Biochemist: Which surface of this globin does the starting minibinder, 83 residues long, cover?

The target: MTTPSIYDWAGGAEAFDRLTTAFYREVHKDPLLAPVFAAAPAEHPHHVALFLAEVFGGPRTYSADHGGHDGMARHHLGRHITQEQRRRWVSLLMDAADEVGLAADPEFRAVFAYYIEWGTRMAIVYSGDDAPPTEGPMPAWDWGQTPPWVPPPGA

The starting binder: MKSSVKIVAVPFEDGYKRVVIYANDAETFYALLLFIFRLIGDENINRIRVFVRERIIEVLLTEEELEEFKEFLEKYGIPYEEV

Modelled complex:
Amino acid sequence: MTTPSIYDWAGGAEAFDRLTTAFYREVHKDPLLAPVFAAAPAEHPHHVALFLAEVFGGPRTYSADHGGHDGMARHHLGRHITQEQRRRWVSLLMDAADEVGLAADPEFRAVFAYYIEWGTRMAIVYSGDDAPPTEGPMPAWDWGQTPPWVPPPGA
Amino acid sequence: MKSSVKIVAVPFEDGYKRVVIYANDAETFYALLLFIFRLIGDENINRIRVFVRERIIEVLLTEEELEEFKEFLEKYGIPYEEV
Repeated sequence: MTTPSIYDWAGGAEAFDRLTTAFYREVHKDPLLAPVFAAAPAEHPHHVALFLAEVFGGPRTYSADHGGHDGMARHHLGRHITQEQRRRWVSLLMDAADEVGLAADPEFRAVFAYYIEWGTRMAIVYSGDDAPPTEGPMPAWDWGQTPPWVPPPGA
Repeated sequence: MKSSVKIVAVPFEDGYKRVVIYANDAETFYALLLFIFRLIGDENINRIRVFVRERIIEVLLTEEELEEFKEFLEKYGIPYEEV
């Protein structure tokens, strides 16, 4: 018996790469976000696709090759991401999901949006100069499970 | 009128209410979730707990925020009952 992971339901690695390719094309055109990502390497959209895929039950490639959750947190250190930038990032990502035809059923969209809203708030936290290191595993989200309660960093 | 949403609100600490929101279907749940994230603000992820499979949102809201949530439901024609 196999219940599809969120990753499989969304269309696997190809679906996440299409999503982040379309998304970052729009990010680089956005006056608020383009400066934030101006120095990002050409591989950045693919790296984000690997991260999201792993969060939703795909291959553990990001953990193996890109430093896992701690590596993702460290990429944000010192960037001082604003809430306006976060909200714009979320909005463009959801628009890109619509553009590429990422799974449109409300069950998928609810769990996807919930992770994105949680994860982008964590990115704000990790973007401060004093963000604590994370030693925890990668977030792992399925259809029924929510992330554990996480205290604010800097305590 | 058939209810799509049930709201249970009880007093909590520091001027909040603990609000439990039950959605009858996934489309309604998704709309509620998006609005609640907007309503609770950008830095307050610790005010919310979401049970995706059960279509339940548990959230700490002020009285003003609860009224704003109900106004949202009314504006979008989402029938609800408060218990």

Structural biologist: Mainly a helical face running from target Pro106 to Arg121, with Gln83, Arg86 and Arg87 alongside. All structures and binding outcomes here are computed estimates, untested by experiment.

Biochemist: The first step is R53V+R55V. Binder Arg53 grazes target Trp143 and Gly144, and binder Arg55 grazes target Glu107. Will the target be bound less tightly?

Structural biologist: Yes, much less tightly, the prediction says. Val53 rests against target Trp143, Val55 makes no lasting contact, and binder Ile45 loses target Trp118. Removing positive charge near Glu107 may contribute.

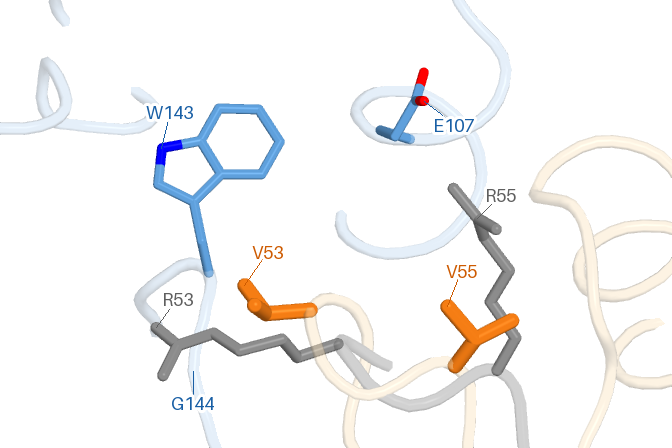
R53V+R55V near target Glu107, Trp143 and Gly144, with old side chains gray, new ones orange and target residues blue. Only one of the repeated predictions is pictured each time, with dashes for its possible hydrogen bonds; a bond that most other predictions lack is treated as absent in the text.

Biochemist: Binder Tyr30 lies against target Arg109 and Ala110, and binder Gly41's backbone hydrogen-bonds to target Arg121. Would Y30E+G41E be a step backward?

Structural biologist: Yes, predicted binding worsens. Both glutamates only skim the target, and that hydrogen bond disappears. Losing either the ring's packing or glycine's backbone freedom could explain it.

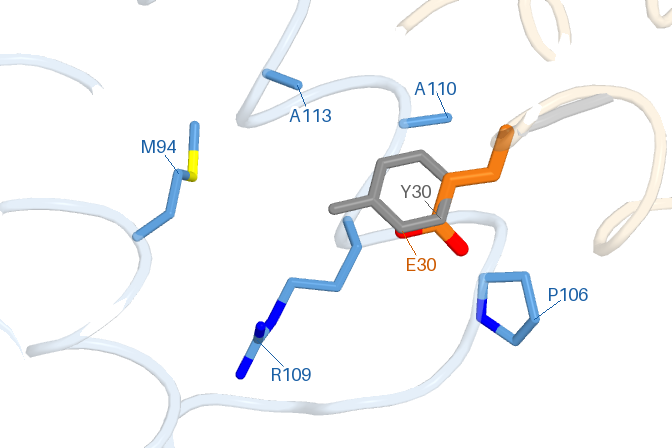
Y30E near target Pro106, Arg109 and Ala110.

Biochemist: Binder Ile45, in a loop, touches target Trp118 and Arg121; Val50, in the binder's third strand, touches target Tyr114. Would ordering I45L+V50A give me a better binder?

Structural biologist: Yes, a better binder is predicted, and both replacements carry forward. Leu45 additionally reaches target Tyr114 and Glu117. Ala50 keeps Tyr114 and gains a backbone hydrogen bond with target Thr146. Leucine's shape may fit the helix better, or smaller alanine may let the backbones approach.

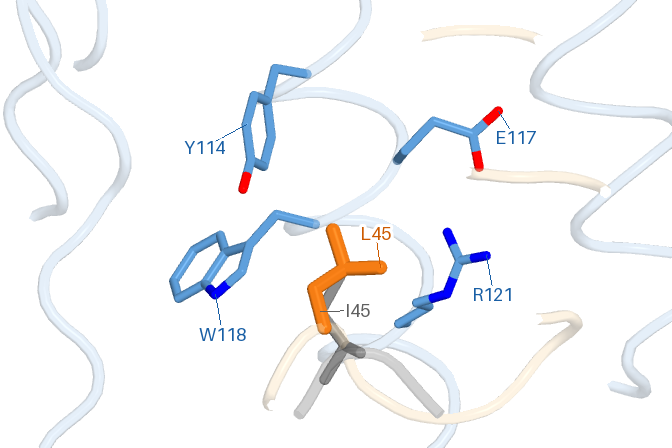
I45L near target Tyr114, Glu117, Trp118 and Arg121.

Biochemist: Binder Ile48 meets target Tyr114 through packing and a backbone hydrogen bond; Leu60, in the binder's fourth strand, has no regular partner. After I48M+L60F, is binding more or less avid?

Structural biologist: More avid in the model, making this the best design so far. Met48 keeps the packing without the hydrogen bond, Phe60 meets target Trp149 and Pro152, and binder Arg53 pairs backbones with target Trp143. Flexible methionine may help the strand settle, though this step cannot apportion credit.

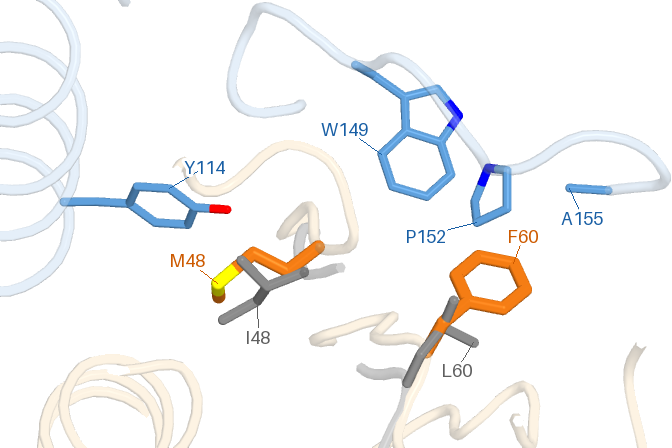
I48M+L60F near target Tyr114, Trp149 and Pro152.

Biochemist: Binder Phe12 touches target Ala155, and binder Ala26 touches target Pro106 and Glu107. Does F12Y+A26S bind better or worse than the best design so far?

Structural biologist: Neither; it's predicted to be about the same, and isn't kept. Tyr12 brushes target Pro151 and Pro152, while Ser26 retains Pro106. Both sites seem to tolerate a hydroxyl.

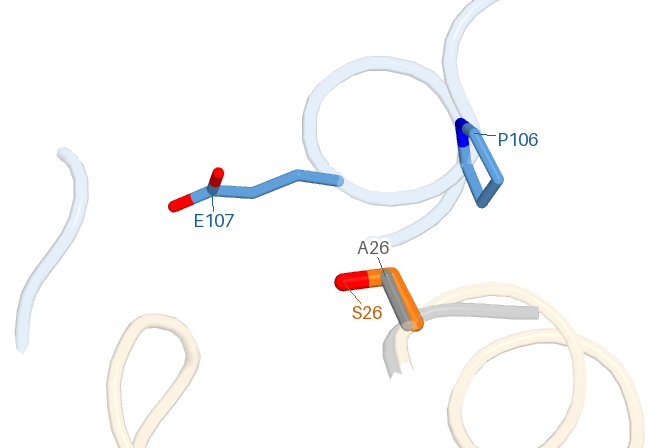
A26S near target Pro106 and Glu107.

Biochemist: Binder Glu27 sits against target Pro106, and binder Arg49 against target Gln145 and Trp149. What's the binding outcome of E27L+R49Y?

Structural biologist: A predicted reduction. Leu27 keeps Pro106, but Tyr49 merely grazes target Tyr114, and binder Ala50 loses its backbone pairing with target Thr146. Arginine's long, flexible chain may suit that target loop better than a rigid ring.

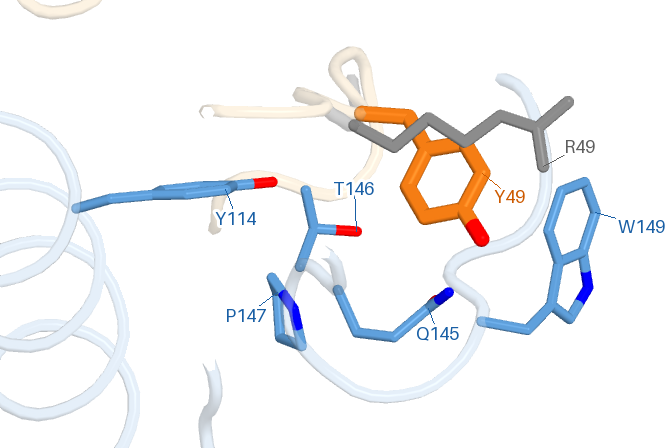
R49Y near target Tyr114, Gln145, Thr146 and Trp149.

Biochemist: Binder Ala50 contacts target Tyr114 and Thr146, while binder Arg55 skims target Glu107. Will the target be bound less tightly after A50Q+R55N?

Structural biologist: Yes, far less tightly by prediction. No reliable bound arrangement emerges, so there are no new contacts to interpret. Glutamine may be too large where the backbones meet, but the lost arginine could also matter.

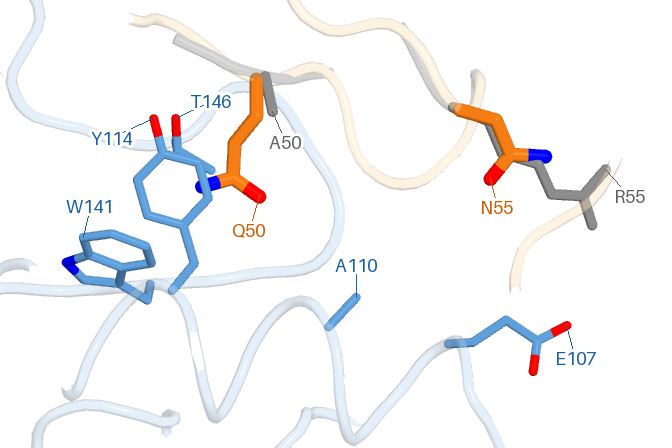
A50Q+R55N laid onto the earlier design's pose, near target Glu107, Tyr114 and Thr146.

Biochemist: In the binder's loops, Asn24 has no stable target contact and Glu43 just reaches target Arg121. Would N24A+E43S be a step backward?

Structural biologist: Yes, modelled binding worsens. Ala24 stays unengaged and Ser43's backbone hydrogen-bonds to Arg121, but binder Val52 and Arg53 lose their backbone bonds with target Gly144 and Trp143. That loss may outweigh the gain, though its cause is unclear.

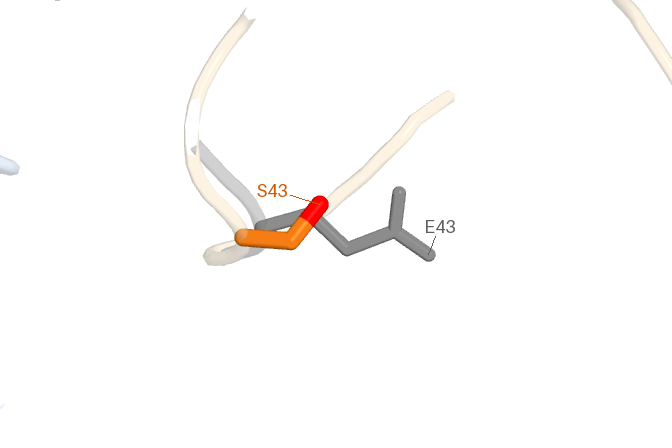
E43S, with no target residue close enough to draw.

Biochemist: Binder Asn46 touches target Val150, and binder Phe60 touches target Trp149 and Pro152. Would ordering N46Q+F60Y give me a better binder?

Structural biologist: No, a worse one is expected. Neither new side chain holds on to the target, and binder Val52 loses target Val111. The longer amide or the added hydroxyl may fit poorly beside the target's tail.

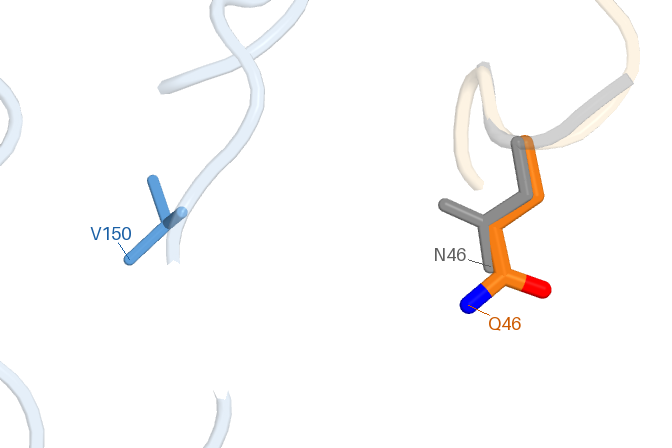
N46Q near target Val150.

Biochemist: Binder Phe12 rests on target Ala155, and binder Met48 on target Tyr114. After F12N+M48W, is binding more or less avid?

Structural biologist: Much less avid, the model suggests. Asn12 disengages. Trp48 contacts target Tyr114 and Arg121, but binder Leu45 shifts from Tyr114 and Trp118 to target Met122, and binder Asp42 approaches the similarly charged target Glu117. The bulky ring plausibly displaces this binder loop.

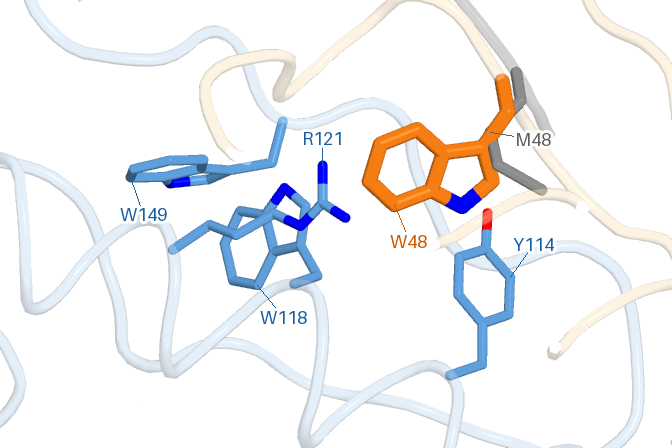
M48W near target Tyr114, Trp118, Arg121 and Trp149.

Biochemist: Binder Phe60 lies against target Trp149 and Pro152, while binder Pro79 has no lasting contact. What's the binding outcome of F60L+P79I?

Structural biologist: No meaningful shift is predicted, so neither replacement stays. Neither new residue engages the target. The ring's contacts therefore look dispensable, which points to Met48 as the likelier source of the earlier gain.

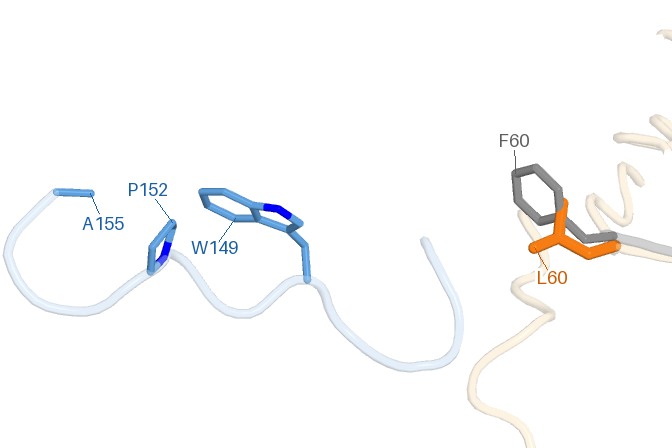
F60L near target Trp149, Pro152 and Ala155.

Biochemist: Binder Phe37, on the first helix, and Leu45 share target Tyr114 and Glu117; Leu45 also covers target Trp118 and Arg121. Will the target be bound less tightly after F37A+L45V?

Structural biologist: Yes, computed binding is far weaker, and the binder has no convincing placement. Shrinking both side chains probably strips too much hydrophobic surface from the interface's centre.

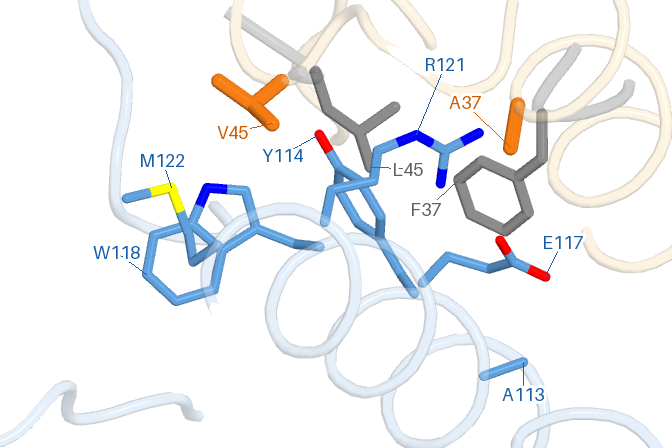
F37A+L45V near target Tyr114, Glu117, Trp118 and Arg121.

Biochemist: Binder Phe12 meets target Ala155, and binder Phe37 meets target Tyr114 and Glu117. Would F12D+F37S be a step backward?

Structural biologist: Yes, predicted binding worsens sharply, again without a trustworthy complex. Small, polar serine probably cannot replace the packing against Tyr114, although the new aspartate may share responsibility.

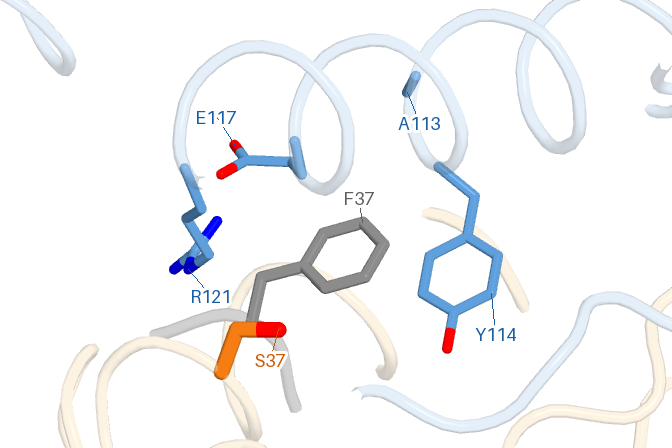
F37S near target Ala113, Tyr114 and Glu117.

Biochemist: Binder Phe51 leans on target Gln145, and binder Arg55 brushes target Glu107. If I order F51T+R55K, does it bind better or worse than the best design so far?

Structural biologist: Neither; the prediction is about the same, so the design stays as it is. Thr51 grazes target Gly144, and Lys55 has no persistent contact. The ring seems optional, and lysine preserves the positive charge.

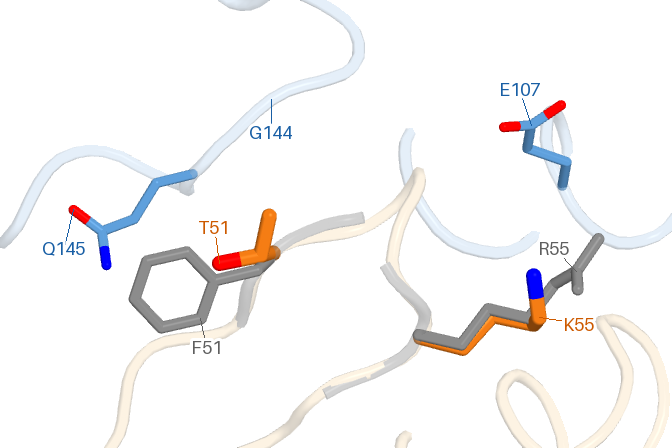
F51T+R55K near target Glu107, Gly144 and Gln145.

Biochemist: Binder Tyr30 covers target Arg109 and Ala110, and binder Glu43 lightly touches target Arg121. What's the binding outcome of Y30F+E43Y?

Structural biologist: A large predicted reduction. Phe30 keeps the same partners, and Tyr43's backbone hydrogen-bonds to Arg121. Yet binder Ala50 and Val52 lose backbone pairing with the target loop, and binder Phe51 loses target Gln145. Contacts at the replaced positions don't explain that disruption.

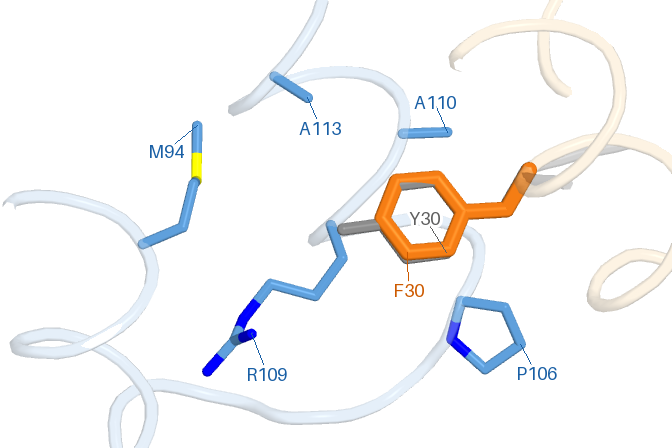
Y30F near target Pro106, Arg109 and Ala110.

Biochemist: Binder Phe37 contacts target Tyr114 and Glu117, and binder Phe60 contacts target Trp149 and Pro152. Would ordering F37I+F60N give me a better binder?

Structural biologist: No, an equivalent one by prediction, and it isn't adopted. Ile37 retains both partners, suggesting that a sizeable aliphatic group can stand in for the ring. Asn60 disengages. Binder Ala50 and Val52 lose their backbone pairing here too, so that loss isn't always costly; Ala50's new hydrogen bond to Tyr114 may compensate.

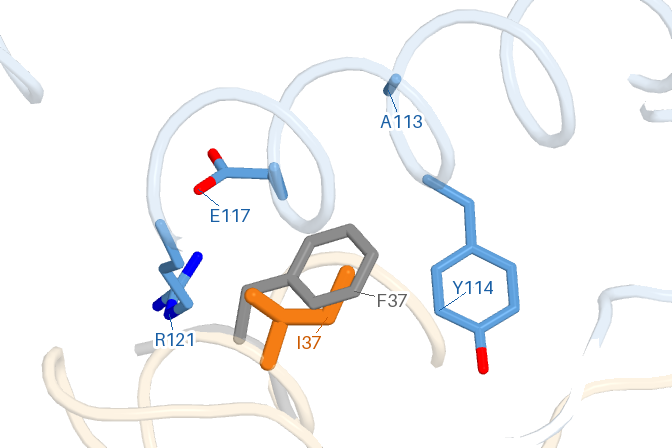
F37I near target Ala113, Tyr114 and Glu117.

Biochemist: Binder Glu13 has no regular target partner, and binder Leu34 just reaches target Ala113. After E13V+L34H, is binding more or less avid?

Structural biologist: Far less avid, as modelled. Val13 brushes target Pro153 and His34 still skims Ala113, while binder Val52 and Arg53 lose their backbone bonds to the target. The local contacts explain little; polar histidine might disturb how the binder's own helix packs.

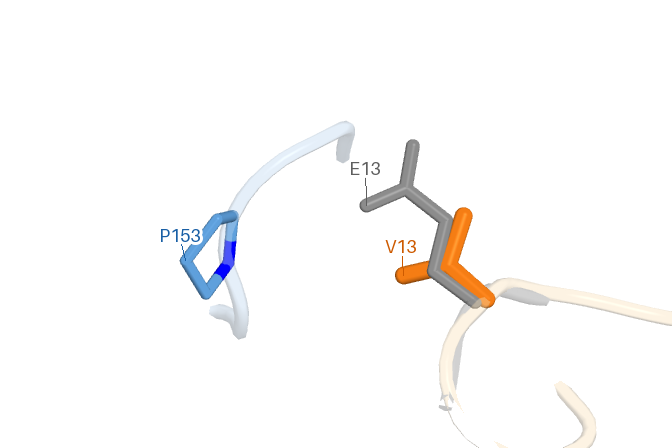
E13V near target Pro153.

Biochemist: Which design comes out best overall?

Structural biologist: The one carrying I45L+I48M+V50A+L60F. It is predicted to bind far better than the starting binder, with a confidently modelled interface.

Its sequence: MKSSVKIVAVPFEDGYKRVVIYANDAETFYALLLFIFRLIGDENLNRMRAFVRERIIEVFLTEEELEEFKEFLEKYGIPYEEV

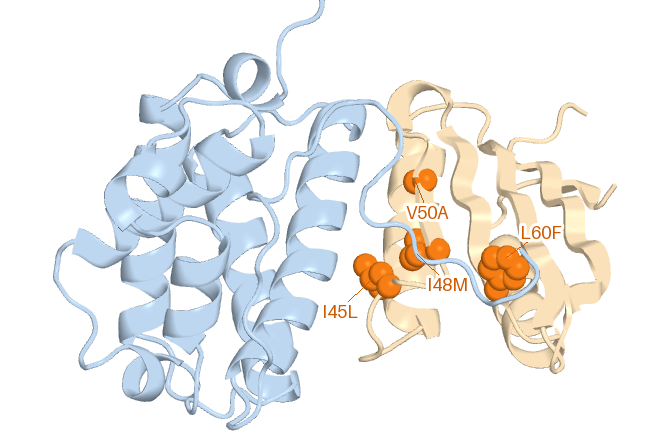
The whole final complex, with the target pale blue, the binder pale orange and the I45L+I48M+V50A+L60F side chains as orange spheres.

Biochemist: So what does this target want from a binder?

Structural biologist: The predictions favor well-fitted hydrophobic side chains around target Tyr114 and Trp118: phenylalanine or isoleucine at binder position 37, leucine at 45, flexible methionine at 48 and small alanine at 50. On one side, binder Ala26, Phe29, Tyr30 and Leu33 cover the helix near target Pro106 and Ala110. On the other, binder Gly41 hydrogen-bonds to target Arg121, and acidic binder Asp42 forms salt bridges with target Arg86 and Arg87. Binder residues 49 to 53 follow the target loop from Trp143 to Thr146, combining packing with backbone hydrogen bonds. The rings at binder positions 51 and 60 appear optional.

The predictions disfavor shrinking binder positions 37 and 45 together, adding bulk at 48 or 50, putting a ring at 49 or histidine at 34, replacing Tyr30 or Glu43, and removing the positive charge at 55. Because the replacements come in pairs, each of these single-position preferences remains an inference.